Side-chain replacements in a minibinder against a thiazoline hydrolase

The target was L-2-amino-thiazoline-4-carboxylic acid hydrolase from Desulfovibrionaceae.

Target sequence: MKEQPVSQLTRRCIEAELYGQLYETITEKLGKEAALEIIAENLRKTAFQAGQEFAALAQEKSLAHFATVVEIWKKGDAIEVADISIDGNTLSIEVVRCMYQESYRKMGLPEELCRMLSCSRDEPFAKGYSRKIRMERLTTLADGGNHCPFIFHWD

Starting binder sequence: AADAAKALREIYDAIQKILQRLMRRVNKYGSDDYEELLEYLSDRLKSIFKQIVKYTPSNQGDDGSSFSPADLFRFFNFSPFFSDFFRRFQRFHQ

A model of the two together, with the target as the first chain:
């Protein structure tokens, strides 16, 4: 067996397998509505906490530091970013390909779970980083769009 | 009453089995990065179980109390399988 760093994409796929099994188990015992509610709340809280932990790595919170998380998300060609820029209090990130969503769907996970496992984490992560960040994203690749146009405002 | 308590116990047991399977799968590869992931996923499972207990009102007392203190203690303080693996946790490449 070969020792290798676990890529972010691999980590998310293993995590997705876990949440798929949890979704199935909770659905069986408590029903689908409860399963979705419990898992969504858990993922939101975890994403918020991850944002706080990322902020703690900076001497001072800023959009410039916040934007560096994109380099983590990109590693191993997990996403393709066509453009990233900061203009005043606005960070714009143009994502044109997402291997996270492609992988989740290839695993056969329910569509509602696929969105919760990555796309629904983005806003809570930003809020965890700073309450002053507000995210907008009009369309996503997961919803059948041809891009994910992230806009983060620092209010 | 008894049916609700049984359902909560079954969910607890299922979560423990999921954790055991994840431990064996991740441990098979033995890397420090996999140990970090296992710790992360273990904490996620503990958090989810706490939320399930809170969501299951039939297991609440008059004051809205959760799963028995002994059961919660065992679940949240259960560390024998993970302690050695988690102590070597050092790198953040994300």
């Amino acid at each position: 067996m070969k020792e290798q760093p676990v890529s972010q994409l691999t980590r998310r796929c293993i995590e997705a397998e876990l949440y798929g099994q949890l979704y199935e188990t909770i659905t069986e015992k408590l029903g689908k509505e409860a399963a979705l509610e419990i898992i969504a709340e858990n993922l939101r809280k975890t994403a918020f906490q991850a944002g706080q932990e990322f902020a703690a790595l900076a001497q001072e919170k800023s959009l410039a530091h916040f934007a560096t998380v994109v380099e983590i998300w990109k590693k191993g060609d997990a996403i393709e970013v066509a453009d990233i820029s900061i203009d005043g209090n606005t960070l714009s990130i143009e994502v044109v390909r997402c291997m996270y969503q492609e992988s989740y769907r290839k695993m056969g996970l329910p569509e509602e779970l696929c969105r919760m496992l990555s796309c629904s984490r983005d806003e809570p992560f930003a809020k965890g980083y700073s309450r002053k960040i507000r995210m907008e994203r009009l369309t996503t690749l997961a919803d059948g769009g041809n891009h994910c146009p992230f806009i983060f405002h620092w209010d | 009453a008894a049916d609700a308590a049984k359902a909560l116990r079954e969910i607890y047991d299922a979560i423990q089995k999921i954790l055991q399977r994840l431990m064996r799968r991740v441990n098979k590869y033995g890397s420090d990065d996999y140990e970090e992931l296992l710790e992360y996923l273990s904490d996620r499972l503990k958090s989810i179980f706490k939320q399930i207990v809170k969501y299951t009102p039939s297991n609440q007392g008059d004051d809205g109390s959760s799963f028995s203190p002994a059961d919660l203690f065992r679940f949240f303080n259960f560390s024998p399988f993970f302690s050695d693996f988690f102590r070597r946790f050092q790198r953040f490449h994300q």

All structures and outcomes here were computed rather than measured, and real binding may differ.

Round 1 made the binder replacement Gln51Asp in the second helix, where the glutamine had lain against target Asn42 and hydrogen-bonded to it. The predicted verdict was a probable improvement. Aspartate kept the hydrogen bond and added a salt bridge to target Lys45, suggesting that a negative charge suited this site. The variant became the baseline.

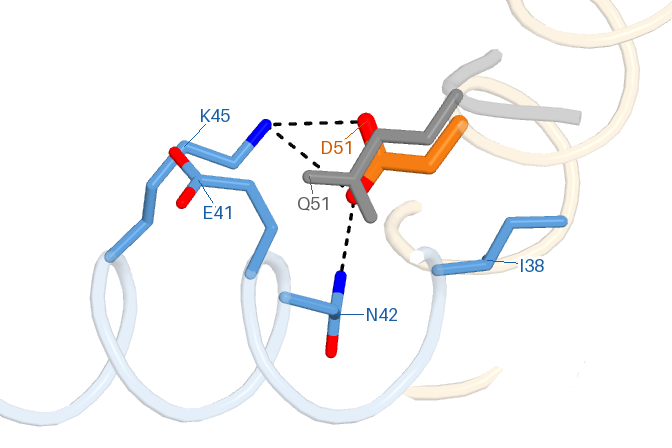
Gln51Asp beside target Ile38, Glu41, Asn42 and Lys45, with the old side chain in gray, the new one in orange and target residues in blue. In every panel, a dashed line is a polar contact in that particular model; some don't hold up in repeat predictions, and the text doesn't count them.

Round 2 combined Glu10Arg and Leu22Phe in the binder's first helix. Glu10 had formed a salt bridge with target Lys29, and Leu22 had touched target Leu18. The pair was predicted to be a large loss for binding. The binder could not be placed reliably, and the baseline stood. Repulsion from Lys29 or crowding by the phenylalanine ring may have been responsible.

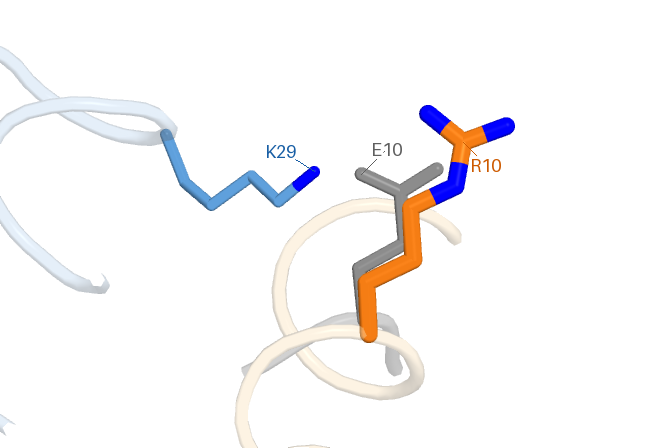
Glu10Arg beside target Lys29.

Round 3 tested Leu22Arg alone, changing the binder residue that rested on target Leu18. It left the predicted hold on the target far looser. No dependable arrangement emerged, so contacts could not explain the result, although this baseline may have been unable to spare a nonpolar contact. Leucine was retained.

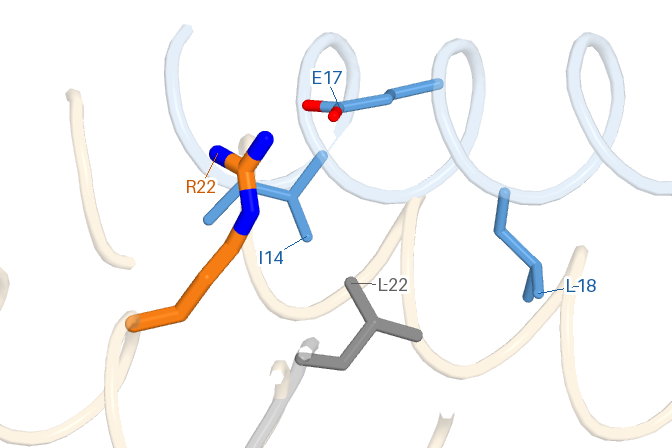
Leu22Arg laid onto the earlier design's pose, with target Ile14, Glu17 and Leu18.

Round 4 paired Asp33Glu with Tyr40Leu in the second helix. Binder Asp33 had touched target Pro5 and Val6 and hydrogen-bonded to the Val6 backbone, while Tyr40 had contacted and hydrogen-bonded to target Glu15. Following these replacements, the complex was predicted to be more stable. Glu33 stayed against Pro5 and Val6, and Leu40 met target Arg11 and Glu15. Both hydrogen bonds disappeared, as did those from binder Arg44 to target Tyr19, Asn42 and Thr46. Better packing may have compensated, though neither replacement could be credited separately. Both entered the baseline.

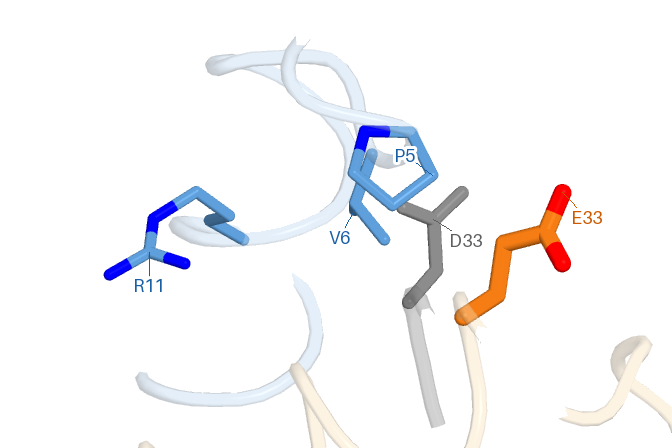
Asp33Glu beside target Pro5, Val6 and Arg11.

Round 5 combined Leu22Arg with Leu37Gln. Binder Leu22 had by then contacted target Glu17 and Leu18, and Leu37, in the second helix, had covered target Val6 and Ile14. The model indicated a probable impairment, and a large one. It found no trustworthy placement, perhaps because two nonpolar anchors had turned polar at once. Neither replacement was kept.

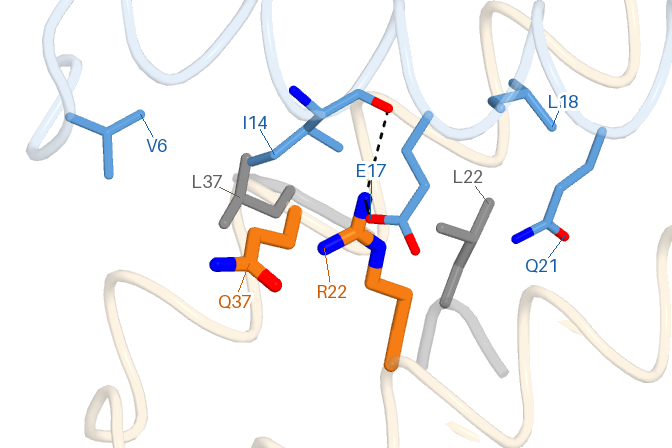
Leu22Arg and Leu37Gln with target Val6, Ile14, Glu17, Leu18 and Gln21.

Round 6 introduced Arg25Gln and Ile52Met, one in each helix. Binder Arg25 had formed a salt bridge with target Glu17, and Ile52 had sat against target Ile26 and Ile38. Together they amounted to a heavy predicted loss for binding. The binder's position became uncertain, and the baseline was unchanged. Removal of the charge pair or a poor fit of the longer, flexible methionine could have been the cause.

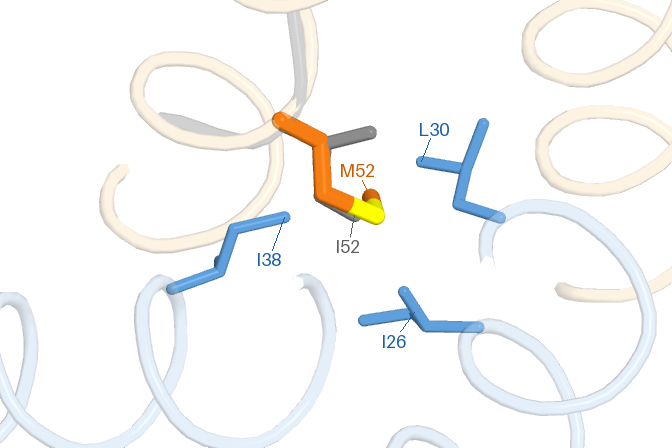
Ile52Met beside target Ile26, Leu30 and Ile38.

Round 7 made Ala7Leu and Ile15Phe in the first helix. Binder Ala7 had only grazed target Lys29 and Leu30, and Ile15 had contacted target Leu22. The pair left the modelled hold on the target tighter. Leu7 now rested on Lys29 and Leu30, and Phe15 spread across target Leu22, Thr25 and Ile26. The larger side chains probably buried more nonpolar surface, though their separate contributions were unknown. Both were carried forward.

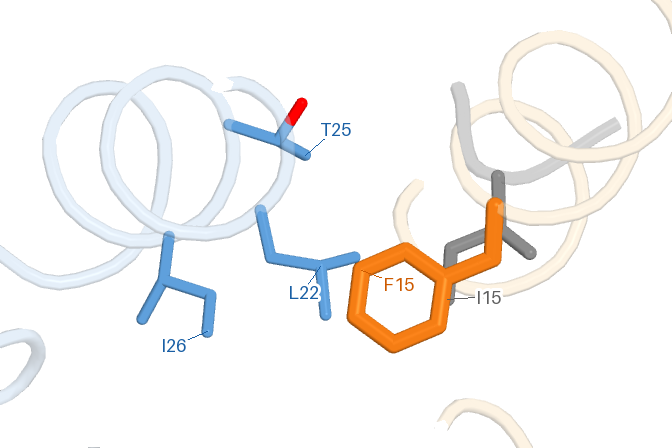
Ile15Phe beside target Leu22, Thr25 and Ile26.

Round 8 brought Ala14Glu and Val26Leu into the same helix. Binder Ala14 had scarcely reached target Thr25, and Val26 had lain against target Ile14. The resulting complex was expected to be more stable. Glu14 made fuller contact with Thr25, whereas Leu26 only brushed Ile14. These offsetting changes did not clearly explain the gain, and both replacements joined the baseline.

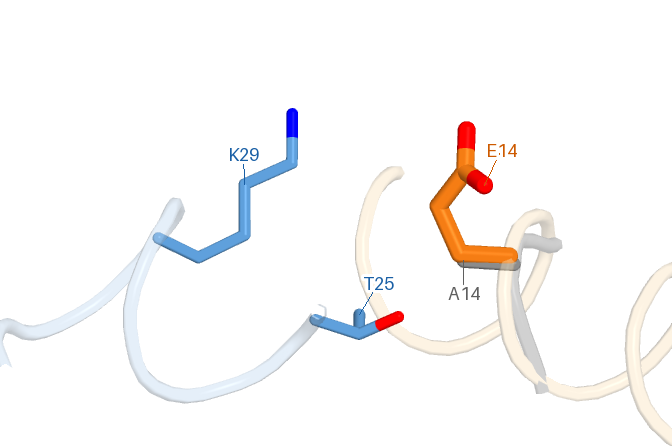
Ala14Glu beside target Thr25 and Lys29.

Round 9 tested Leu37Gln alone, at the binder position covering target Val6 and Ile14. The prediction was a probable impairment of large size. Glutamine gave up both contacts and lay against target Arg11 instead, while binder Glu36 also lost Val6. A polar amide was apparently a poor cover for this hydrophobic patch, and leucine stayed.

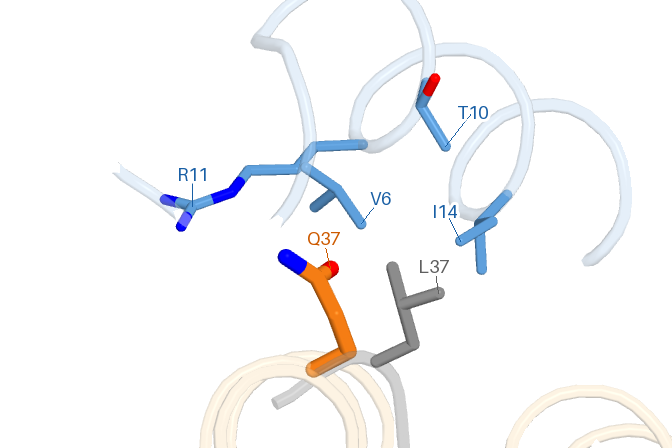
Leu37Gln with target Val6, Thr10, Arg11 and Ile14.

Round 10 combined Leu37Gln with Gln60Val. Binder Leu37 had rested on target Val6 and Ile14, while Gln60, in a loop, had no lasting target contact. The pair was computed to be a large loss for binding. Gln37 again moved to target Arg11, and Val60 made no steady contact. The previous round suggested that Leu37Gln was enough to account for the loss. The baseline stood.

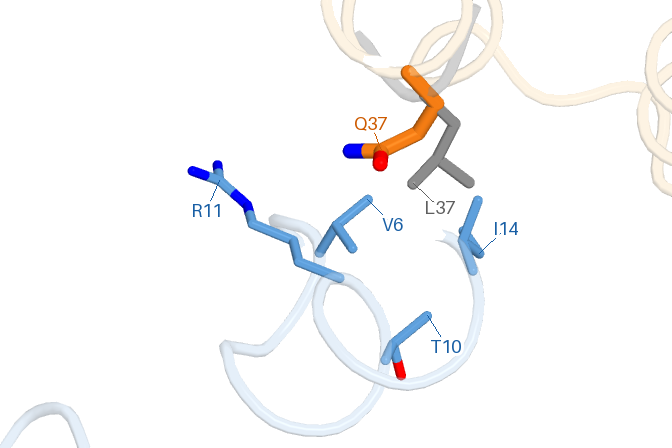
Leu37Gln in the double variant, with target Val6, Thr10, Arg11 and Ile14.

Round 11 paired Leu22Arg with Glu33Gln. Binder Leu22 had touched target Leu18, and Glu33 had touched target Pro5 and Val6. The predicted hold on the target remained about as it was. Arg22 formed a salt bridge with target Glu17 and a hydrogen bond with target Gln21, which binder Arg21 released. Gln33 kept Val6 and hydrogen-bonded to target Glu3 and the backbone of Gln4. Gains and losses seemed to balance, and neither replacement was adopted.

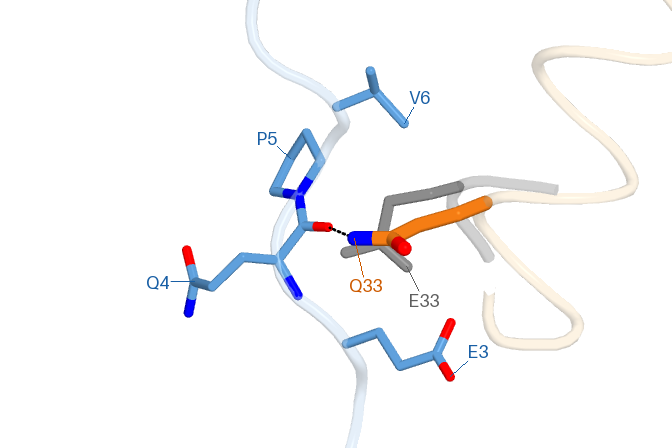
Glu33Gln beside target Glu3, Gln4, Pro5 and Val6.

Round 12 returned to Leu22Arg alone, again removing the binder leucine that touched target Leu18. Following the replacement, the modelled complex was about equally stable. Arginine again engaged target Glu17 and Gln21 as binder Arg21 lost its hydrogen bond. The same replacement had been very damaging in round 3, so the intervening changes had perhaps anchored the binder well enough to tolerate it. The baseline kept leucine.

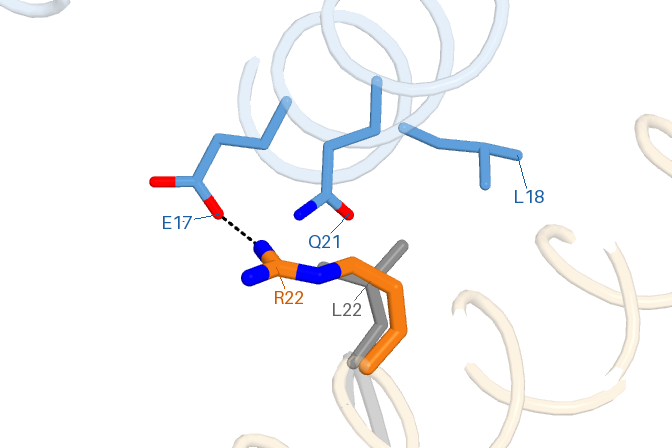
Leu22Arg beside target Glu17, Leu18 and Gln21.

Round 13 made Ile52Val, shortening the binder side chain that met target Ile26 and Ile38. The prediction was a probable wash. Valine reached both isoleucines, suggesting that a smaller branched side chain sufficed here. With no advantage evident, isoleucine was retained.

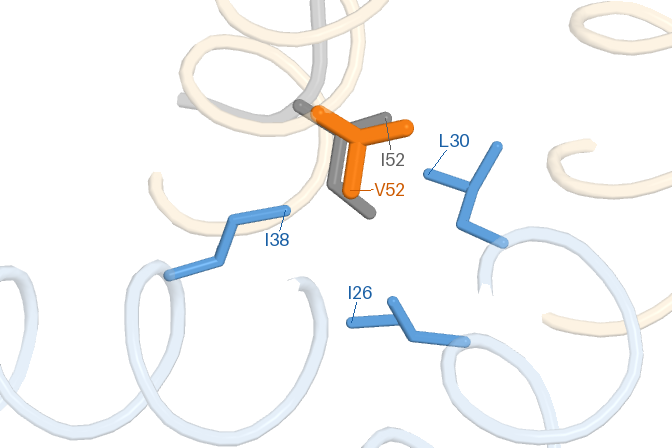
Ile52Val beside target Ile26, Leu30 and Ile38.

Round 14 tested Ile48Leu in the second helix, where the binder isoleucine had nestled among target Tyr19, Ile26, Ile38, Ile39 and Asn42. This was predicted to make little difference to binding. Leucine exchanged Tyr19 for target Leu22 and kept the other neighbors, so this largely hydrophobic site seemed to accept either shape. The baseline did not change.

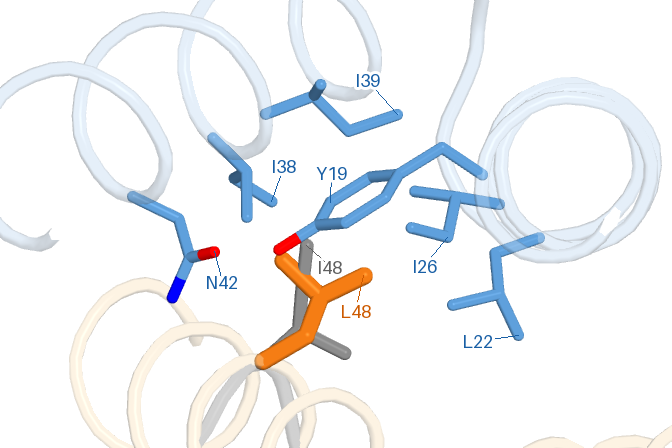
Ile48Leu among target Tyr19, Leu22, Ile26, Ile38, Ile39 and Asn42.

Round 15 combined Arg21Glu and Leu22Gln. Binder Arg21 had hydrogen-bonded to target Gln21, and Leu22 had contacted target Leu18. The pair left the computed hold on the target essentially as it was. Glu21 had no stable partner, but Gln22 took over the hydrogen bond to Gln21, which may have limited the cost. Neither was carried forward.

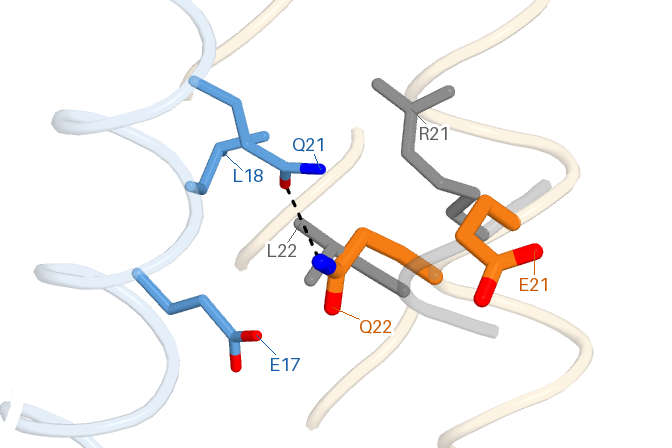
Arg21Glu and Leu22Gln with target Glu17, Leu18 and Gln21.

Round 16 paired Arg25Leu with Ile48Leu. Binder Arg25 had formed the salt bridge to target Glu17, and Ile48 had contacted target Tyr19, Ile26, Ile38, Ile39 and Asn42. The complex was predicted to be far less stable. The binder had no reliable placement, and the pair was discarded. Because Ile48Leu alone had been neutral, loss of the Arg25 salt bridge was the likelier cause, consistent with round 6, although Arg25 was never replaced alone.

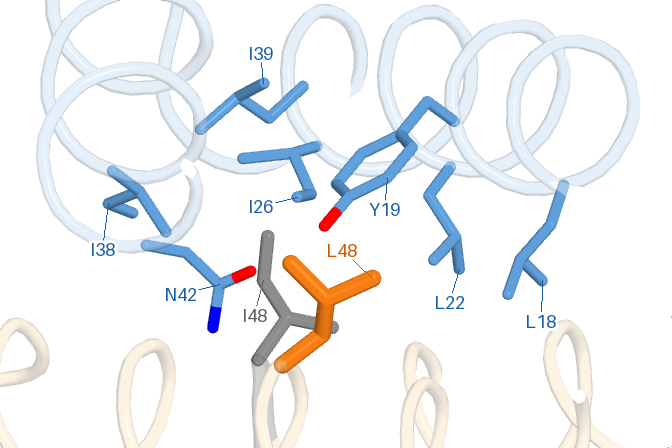
Ile48Leu in the double variant, with target Leu18, Tyr19, Leu22, Ile26, Ile38, Ile39 and Asn42.

The best design overall was the baseline from round 8, carrying Ala7Leu, Ala14Glu, Ile15Phe, Val26Leu, Asp33Glu, Tyr40Leu and Gln51Asp. It was predicted to bind far better than the starting design, with a confidently modelled interface.

Final binder sequence: AADAAKLLREIYDEFQKILQRLMRRLNKYGSDEYEELLELLSDRLKSIFKDIVKYTPSNQGDDGSSFSPADLFRFFNFSPFFSDFFRRFQRFHQ

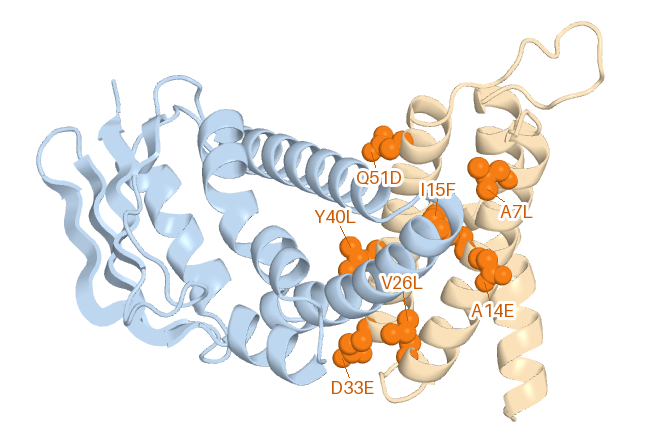
The whole final complex, with the target in pale blue, the binder in pale orange and side chains differing from the start as orange spheres.

The predictions favored two binder helices covering the target's nonpolar surface. Binder position 37 called for a hydrophobic side chain such as leucine over target Val6 and Ile14. Positions 48 and 52 suited branched aliphatic residues against target Ile26 and Ile38, with some freedom of shape. Larger hydrophobes at 7 and 15 were jointly favored along the target stretch from Leu22 to Leu30. Glu33 with Leu40, and Glu14 with Leu26, were likewise supported only as pairs.

Around this core, the predictions favored complementary charges: aspartate at binder position 51 for target Lys45 and, less directly, arginine at 25 for target Glu17 and glutamate at 10 for target Lys29. They argued against glutamine at 37 and cautioned against removing those charge pairs. Polar residues at binder position 22 brought no predicted gain and were tolerated only after the rest of the interface had improved.